Nanobody mutations at the ArsR interface

The surface this nanobody covers on the bacterial regulatory protein ArsR includes largely nonpolar helical faces, a short stretch of strands and several loops carrying polar and charged side chains. All structures and effects described here come from computation, not from experiment.

Target sequence: MLEALLGTKNRELTLQYLLVFNEGYAREIAKYFDVSLPSIQNQLQHFEANGLALSKMSGRTKVYFLNPRYAFLEELTALLVKARSYYKPELKEKFEMQRKRPRRVGKPL

Starting nanobody: QLQLVESGGGLVQAGGSMRLSCAASRNIEYYSVGWHRQAPGKQRELVAKIIYKVIIYADSVKGRFTISRDNTKNTVYLQMNSLKVEDTAVYYCAATSADLGGSYWGQGTQVTVSS

Predicted structure:
Amino acid sequence: MLEALLGTKNRELTLQYLLVFNEGYAREIAKYFDVSLPSIQNQLQHFEANGLALSKMSGRTKVYFLNPRYAFLEELTALLVKARSYYKPELKEKFEMQRKRPRRVGKPL
Amino acid sequence: QLQLVESGGGLVQAGGSMRLSCAASRNIEYYSVGWHRQAPGKQRELVAKIIYKVIIYADSVKGRFTISRDNTKNTVYLQMNSLKVEDTAVYYCAATSADLGGSYWGQGTQVTVSS
């Protein structure tokens, strides 16, 4: 939805993840969207370098979160919320995390 | 460090109301704050969040739940109305801090909605 402003879909998805789930580390975000780990690492490093995200070590894992003091966080949040309203249902559901019937990760007998 | 302590959970009949409170150990006015929930066997999910002046609700709770914050009491509230059995979960208070560097979570409070 916002590729014209953000440059890539993965950048948009990474921001949505941090907004909705409060925090994340590169491997879990990459797994969540089934995209390459280096792509997500690059987005997170870019956000941190420019003050949009901050990080904290949790054990050996670098955990990122949106910077609450980022000057445009309110406006960015409103934009991200608006963008989600246009997502296809399959993608929109990833950000709701509401109780859904899990896709059958393990098949019934 | 930041401590978050939830209260107000318990057993309630479907259609009923309940108010959750989250007391913070320090001023949280400029924090991103919210509520998440986790039912047994499910992933933890966002319920409601306040980011500065923007409020976000999960679609499943829109129109039924209201998040608010009282900065003079360092407390975040979740008013839950028209409760459904599907709302049964452990409810967690969460806050994200730039100055303390991370997300902080309470221990959770159980909400059980019986039919």

Numbering is sequential along each chain and follows no antibody scheme. Each mutant is compared with its parent, the best design up to that point.

1. G102L adds a side chain in CDR3, where Gly102 only grazes target Lys56 and Phe65. Owing to this mutation, the complex is predicted to weaken. No reliable pose emerges, so the cause is uncertain, but the loop may need glycine's flexibility or small size.

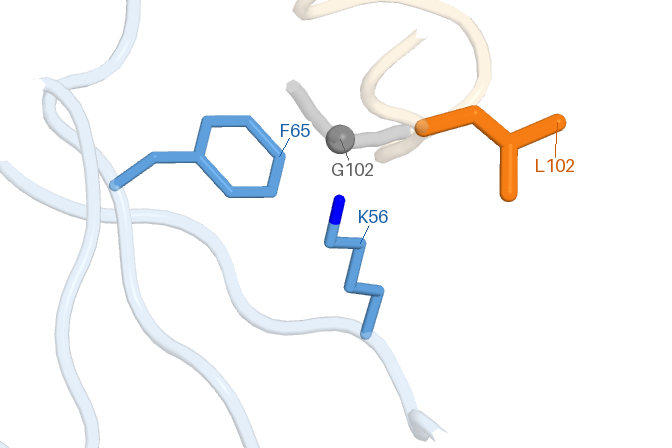
G102L near target Lys56 and Phe65, with the old residue gray, the new one orange and target residues blue. Dashes in these pictures mark polar contacts in a single prediction; the discussion ignores those that don't recur across predictions.

2. V54S replaces a CDR2 valine resting against target Glu74 and Thr77. Predicted binding strength is far higher, and this mutant becomes the parent. Ser54 hydrogen-bonds to Glu74 through both backbone and side chain, and a hydroxyl probably suits that acidic neighbor better than methyl groups do. Elsewhere, binder Lys53 stops packing against Glu74, while framework Gln43 gains hydrogen bonds to target Tyr32 and the backbone of Glu93 and Lys94.

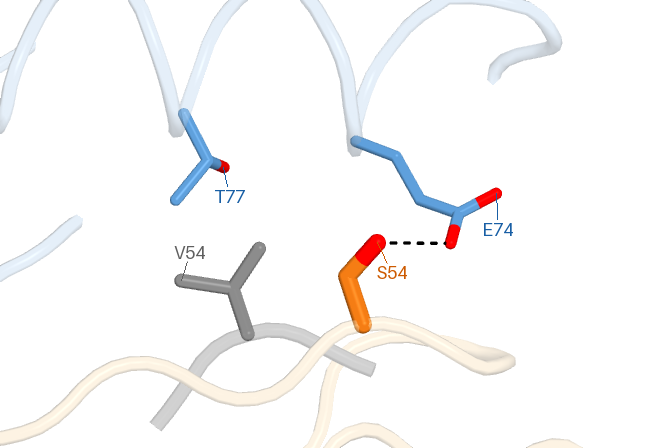
V54S beside target Glu74 and Thr77.

3. G102A adds just a methyl group to Gly102, which brushes target Phe65. With it, the complex is expected to form far less readily. The model cannot place this mutant with confidence. Since both alanine and leucine do poorly, a backbone shape that favors glycine is a plausible explanation.

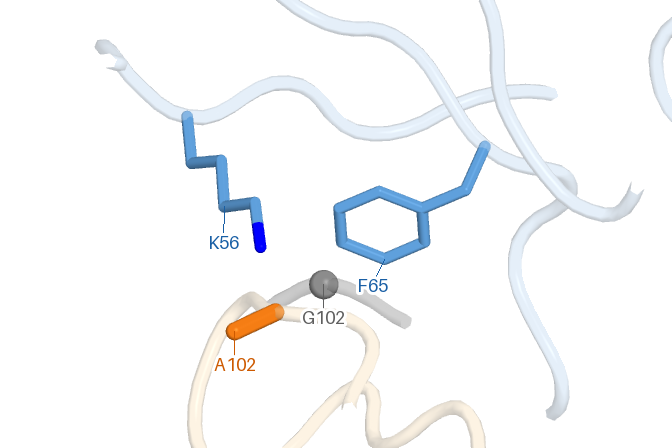
G102A near target Lys56 and Phe65.

4. T96Y puts an aromatic ring where CDR3 Thr96 sits against target Phe65 and Pro68. The modelled complex weakens greatly as a result. There is no dependable pose, but tyrosine is probably too large for the space threonine occupies.

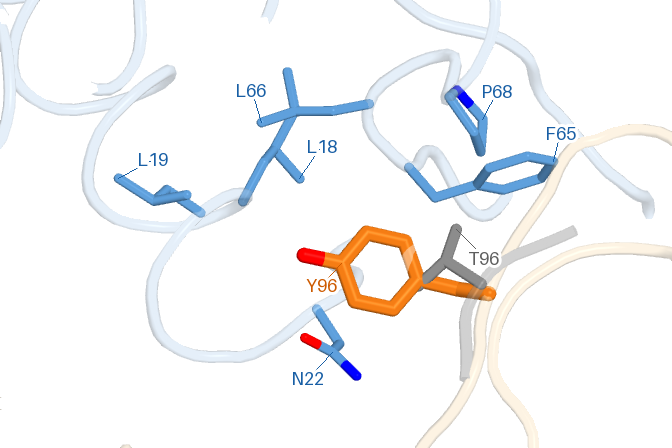
T96Y laid onto the parent's pose, near target Asn22, Phe65 and Pro68.

5. S103Y replaces a CDR3 serine that hydrogen-bonds to target Asn22 and contacts Glu23. Computed binding seems far weaker than the parent's. The mutant's placement is uncertain; the ring may crowd a polar site that a small hydroxyl fits.

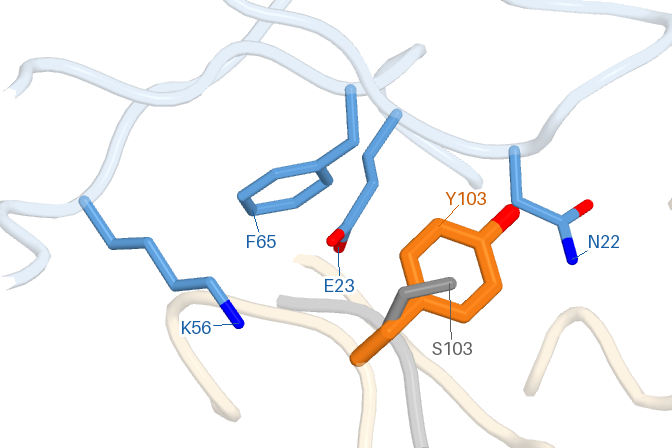
S103Y with target Asn22, Glu23, Lys56 and Phe65.

6. I51R introduces a charge where CDR2 Ile51 lies against target Leu73 and Thr77. Upon this change, the complex is predicted to form far less readily. No convincing pose results, and burying a charge against this largely nonpolar helical patch is likely costly.

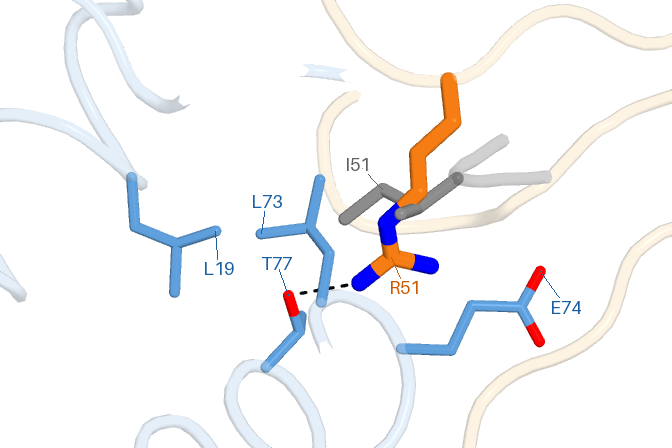
I51R with target Leu19, Leu73, Glu74 and Thr77.

7. Y52R swaps out a CDR2 tyrosine that leans on target Glu74. Owing to the swap, the modelled complex strengthens, and Arg52 is carried forward. It keeps the Glu74 contact and hydrogen-bonds to the target backbone at Pro68, Arg69, Tyr70 and Ala71. Arginine's long reach and donor-rich tip probably suit this loop's carbonyls.

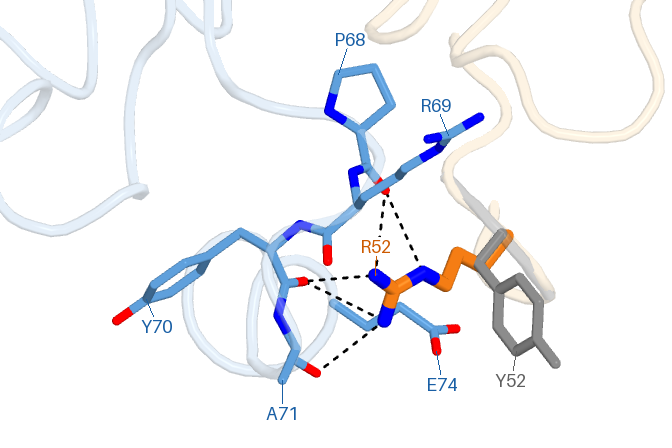
Y52R beside target Pro68 through Ala71 and Glu74.

8. I56S and S103R come together. CDR2 Ile56 covers target Leu19, Thr77 and Val81, while Ser103 hydrogen-bonds to target Asn22 and Glu23. Predicted binding strength falls far below the parent's. Without a trustworthy pose or separate mutants, lost hydrophobic packing and crowding at position 103 both remain possible causes.

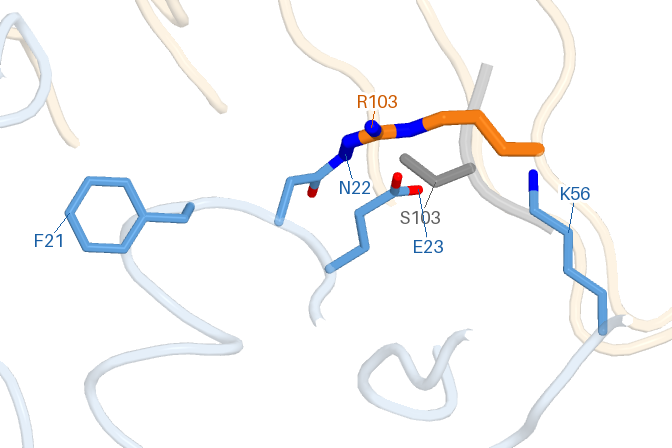
S103R with target Phe21, Asn22, Glu23 and Lys56.

9. A95H enlarges CDR3 Ala95, which scarcely reaches target Asn22. The complex is expected to form much less readily with histidine here. No clear binding arrangement is found, though the ring may disturb the base of the nanobody's own loop.

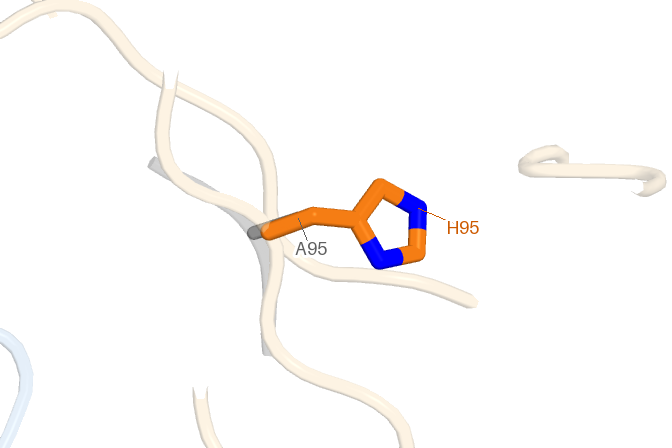
A95H, with no target residue close enough to draw.

10. S54T adds a methyl group to the serine that hydrogen-bonds to target Glu74. Computed binding seems about level with the parent's, and Ser54 stays. Threonine makes the same contacts, suggesting that the hydroxyl matters more than branching.

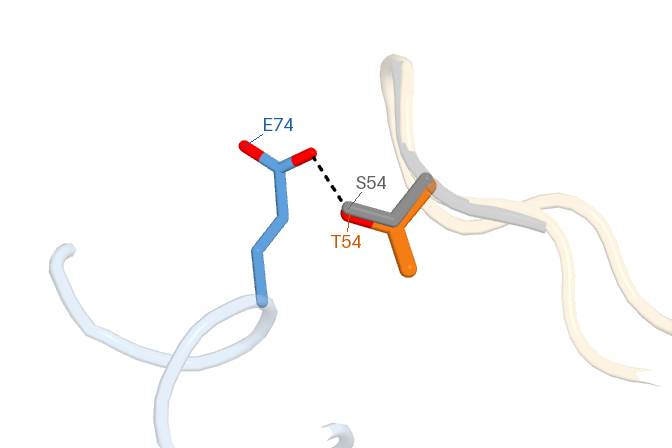
S54T beside target Glu74.

11. Y30M and A95L alter two marginal contacts, CDR1 Tyr30 with target Pro68 and Ala95 with target Asn22. Owing to the pair, the predicted complex weakens sharply. Both contacts remain faint. Binder Arg52 gains packing against target Ala71, while binder Gln43 loses its hydrogen bond to the target's Glu93 backbone and its packing against Glu96. These shifts hardly explain the drop. Bulk at position 95 would fit the A95H result, but Y30M may contribute.

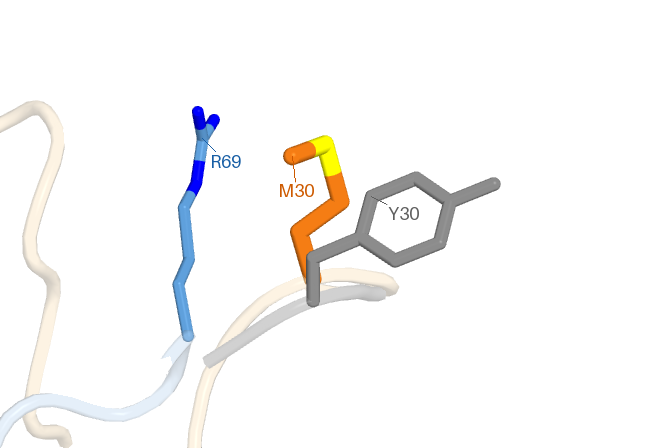
Y30M near target Arg69.

12. K49S shortens a CDR2 lysine that hydrogen-bonds to the target's Leu19 backbone and to Asn22. Upon shortening, the complex is predicted to form less readily. Ser49 makes no consistent contact with the target, presumably because it cannot span the gap.

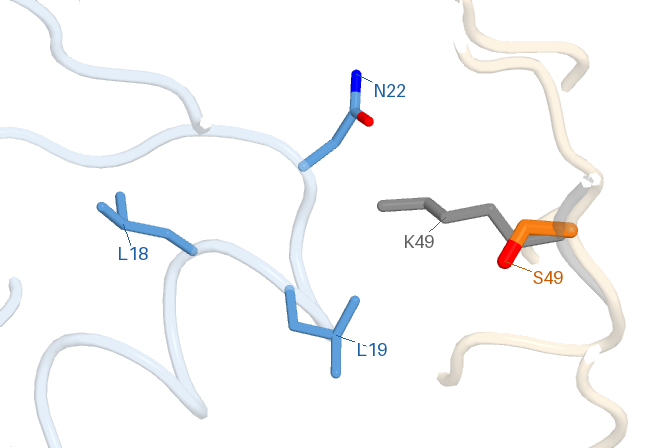
K49S with target Leu18, Leu19 and Asn22.

13. S32I and G101L enlarge two small residues. CDR1 Ser32 skims target Pro68 and Leu73, and CDR3 Gly101 just reaches target Lys56 and Phe65. With both mutations the modelled complex strengthens, making this mutant the parent. Ile32 now packs against Pro68 and Leu73, and Leu101 against target Leu54, Lys56 and Phe65. Binder Ala98 also picks up Pro68, although Gln43 loses packing with target Glu96 and Ser103 its hydrogen bond to target Asn22. Fuller coverage of nonpolar surface probably helps, but neither mutation can be credited alone.

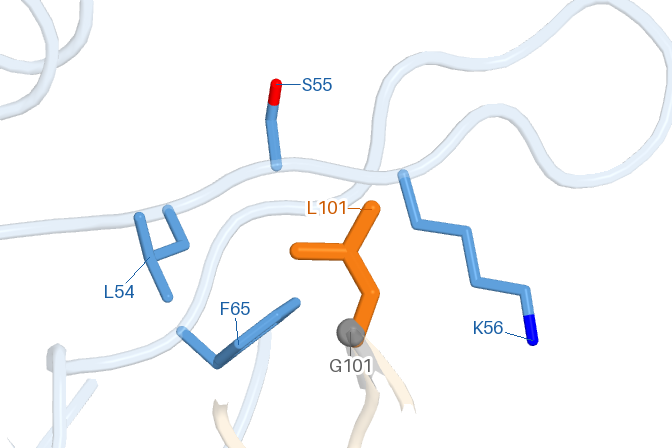
G101L with target Leu54, Ser55, Lys56 and Phe65.

14. T96S removes a methyl group from the threonine touching target Phe65 and Pro68. Predicted binding strength is about the same, and the parent keeps Thr96. Serine only brushes those residues and target Asn22, and binder Ala98 loses its packing with Pro68. Taken with T96Y, this suggests that staying small matters more here than packing tightly.

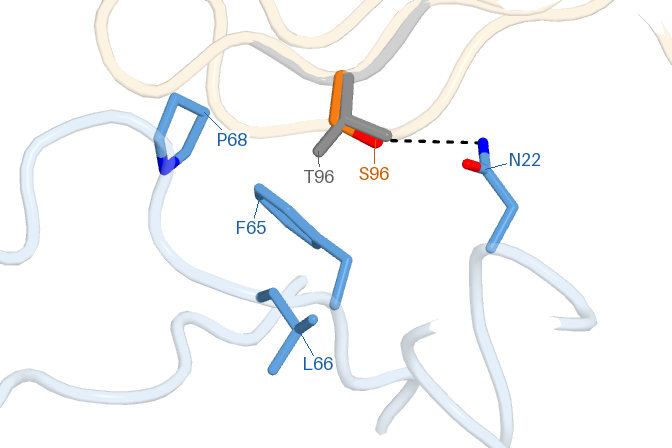
T96S near target Asn22, Phe65 and Pro68.

15. R52L and L101T replace the arginine bonded to the target backbone at Pro68, Tyr70 and Ala71, and the leucine covering target Leu54, Lys56 and Phe65. Upon these changes, the complex is expected to form less readily. Leu52 still contacts target Glu74 but loses the hydrogen bonds, and Thr101 merely grazes target Ser55, Lys56 and Phe65. Either loss could outweigh the hydrogen bond that binder Ser103 gains to target Glu23.

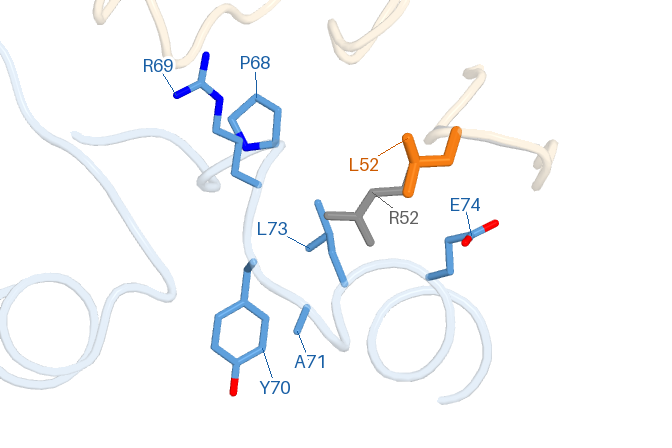
R52L beside target Pro68 through Ala71, Leu73 and Glu74.

16. L101F and S103R enlarge that same leucine and the serine resting on target Glu23. Owing to the two, the computed complex weakens greatly. Arg103 forms a salt bridge with Glu23 and contacts target Asn22, but the pose shifts and Phe101 retains only target Leu54. Some contacts appear, including binder Tyr30 with target Arg69, while framework Ala39 and Lys42 leave target Met97. Added bulk may displace the nanobody, though the two effects cannot be separated.

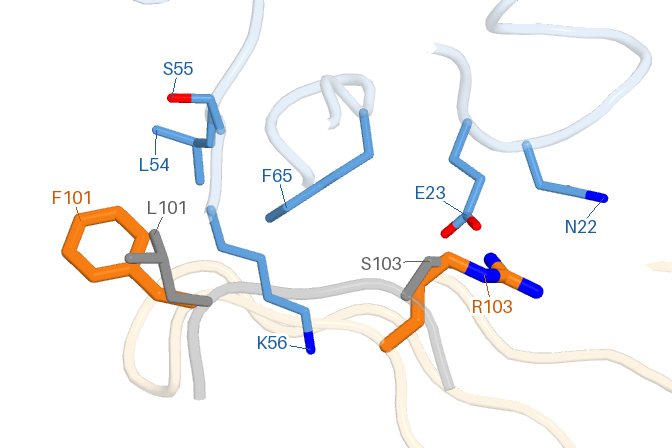
L101F and S103R near target Asn22, Glu23, Leu54, Lys56 and Phe65.

17. I51T puts a smaller, polar residue in place of the isoleucine on target Leu73 and Thr77. Modelled binding seems far weaker than the parent's. The pose is unreliable, but together with I51R the result suggests that this patch needs a hydrophobic partner.

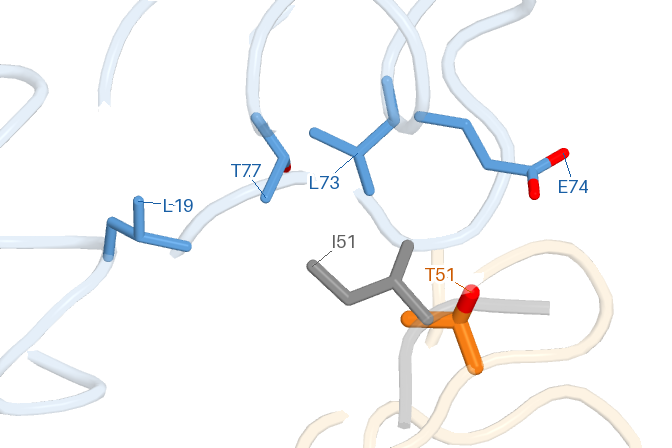
I51T laid onto the parent's pose, near target Leu19, Leu73, Glu74 and Thr77.

The best design overall is mutant 13, carrying S32I, Y52R, V54S and G101L. It is predicted to bind far better than the start, with a confidently modelled interface.

Final sequence: QLQLVESGGGLVQAGGSMRLSCAASRNIEYYIVGWHRQAPGKQRELVAKIIRKSIIYADSVKGRFTISRDNTKNTVYLQMNSLKVEDTAVYYCAATSADLLGSYWGQGTQVTVSS

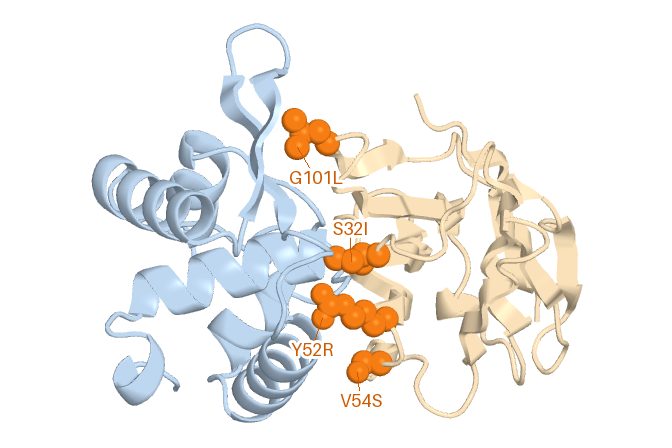
The final complex, with ArsR pale blue, the nanobody pale orange and side chains that differ from the start as orange spheres.

Against this target, the predictions favor aliphatic side chains on the nonpolar patches: binder Ile51 on target Leu73 and Thr77 and, judging from paired mutations, Ile32 on target Pro68 and Leu73, Ile56 on target Leu19 and Val81, and Leu101 on the target's strands. Around these they favor hydrogen-bond donors of suitable length: Lys49 for target Leu19 and Asn22, Arg52 for the target backbone from Pro68 to Ala71, and serine or threonine at 54 for target Glu74.

Much of CDR3 does best when small, with alanine at 95, threonine or serine at 96, glycine at 102 and serine at 103. The predictions argue against bulk at those positions, even where it offers a salt bridge, and against making position 51 polar or shortening Lys49.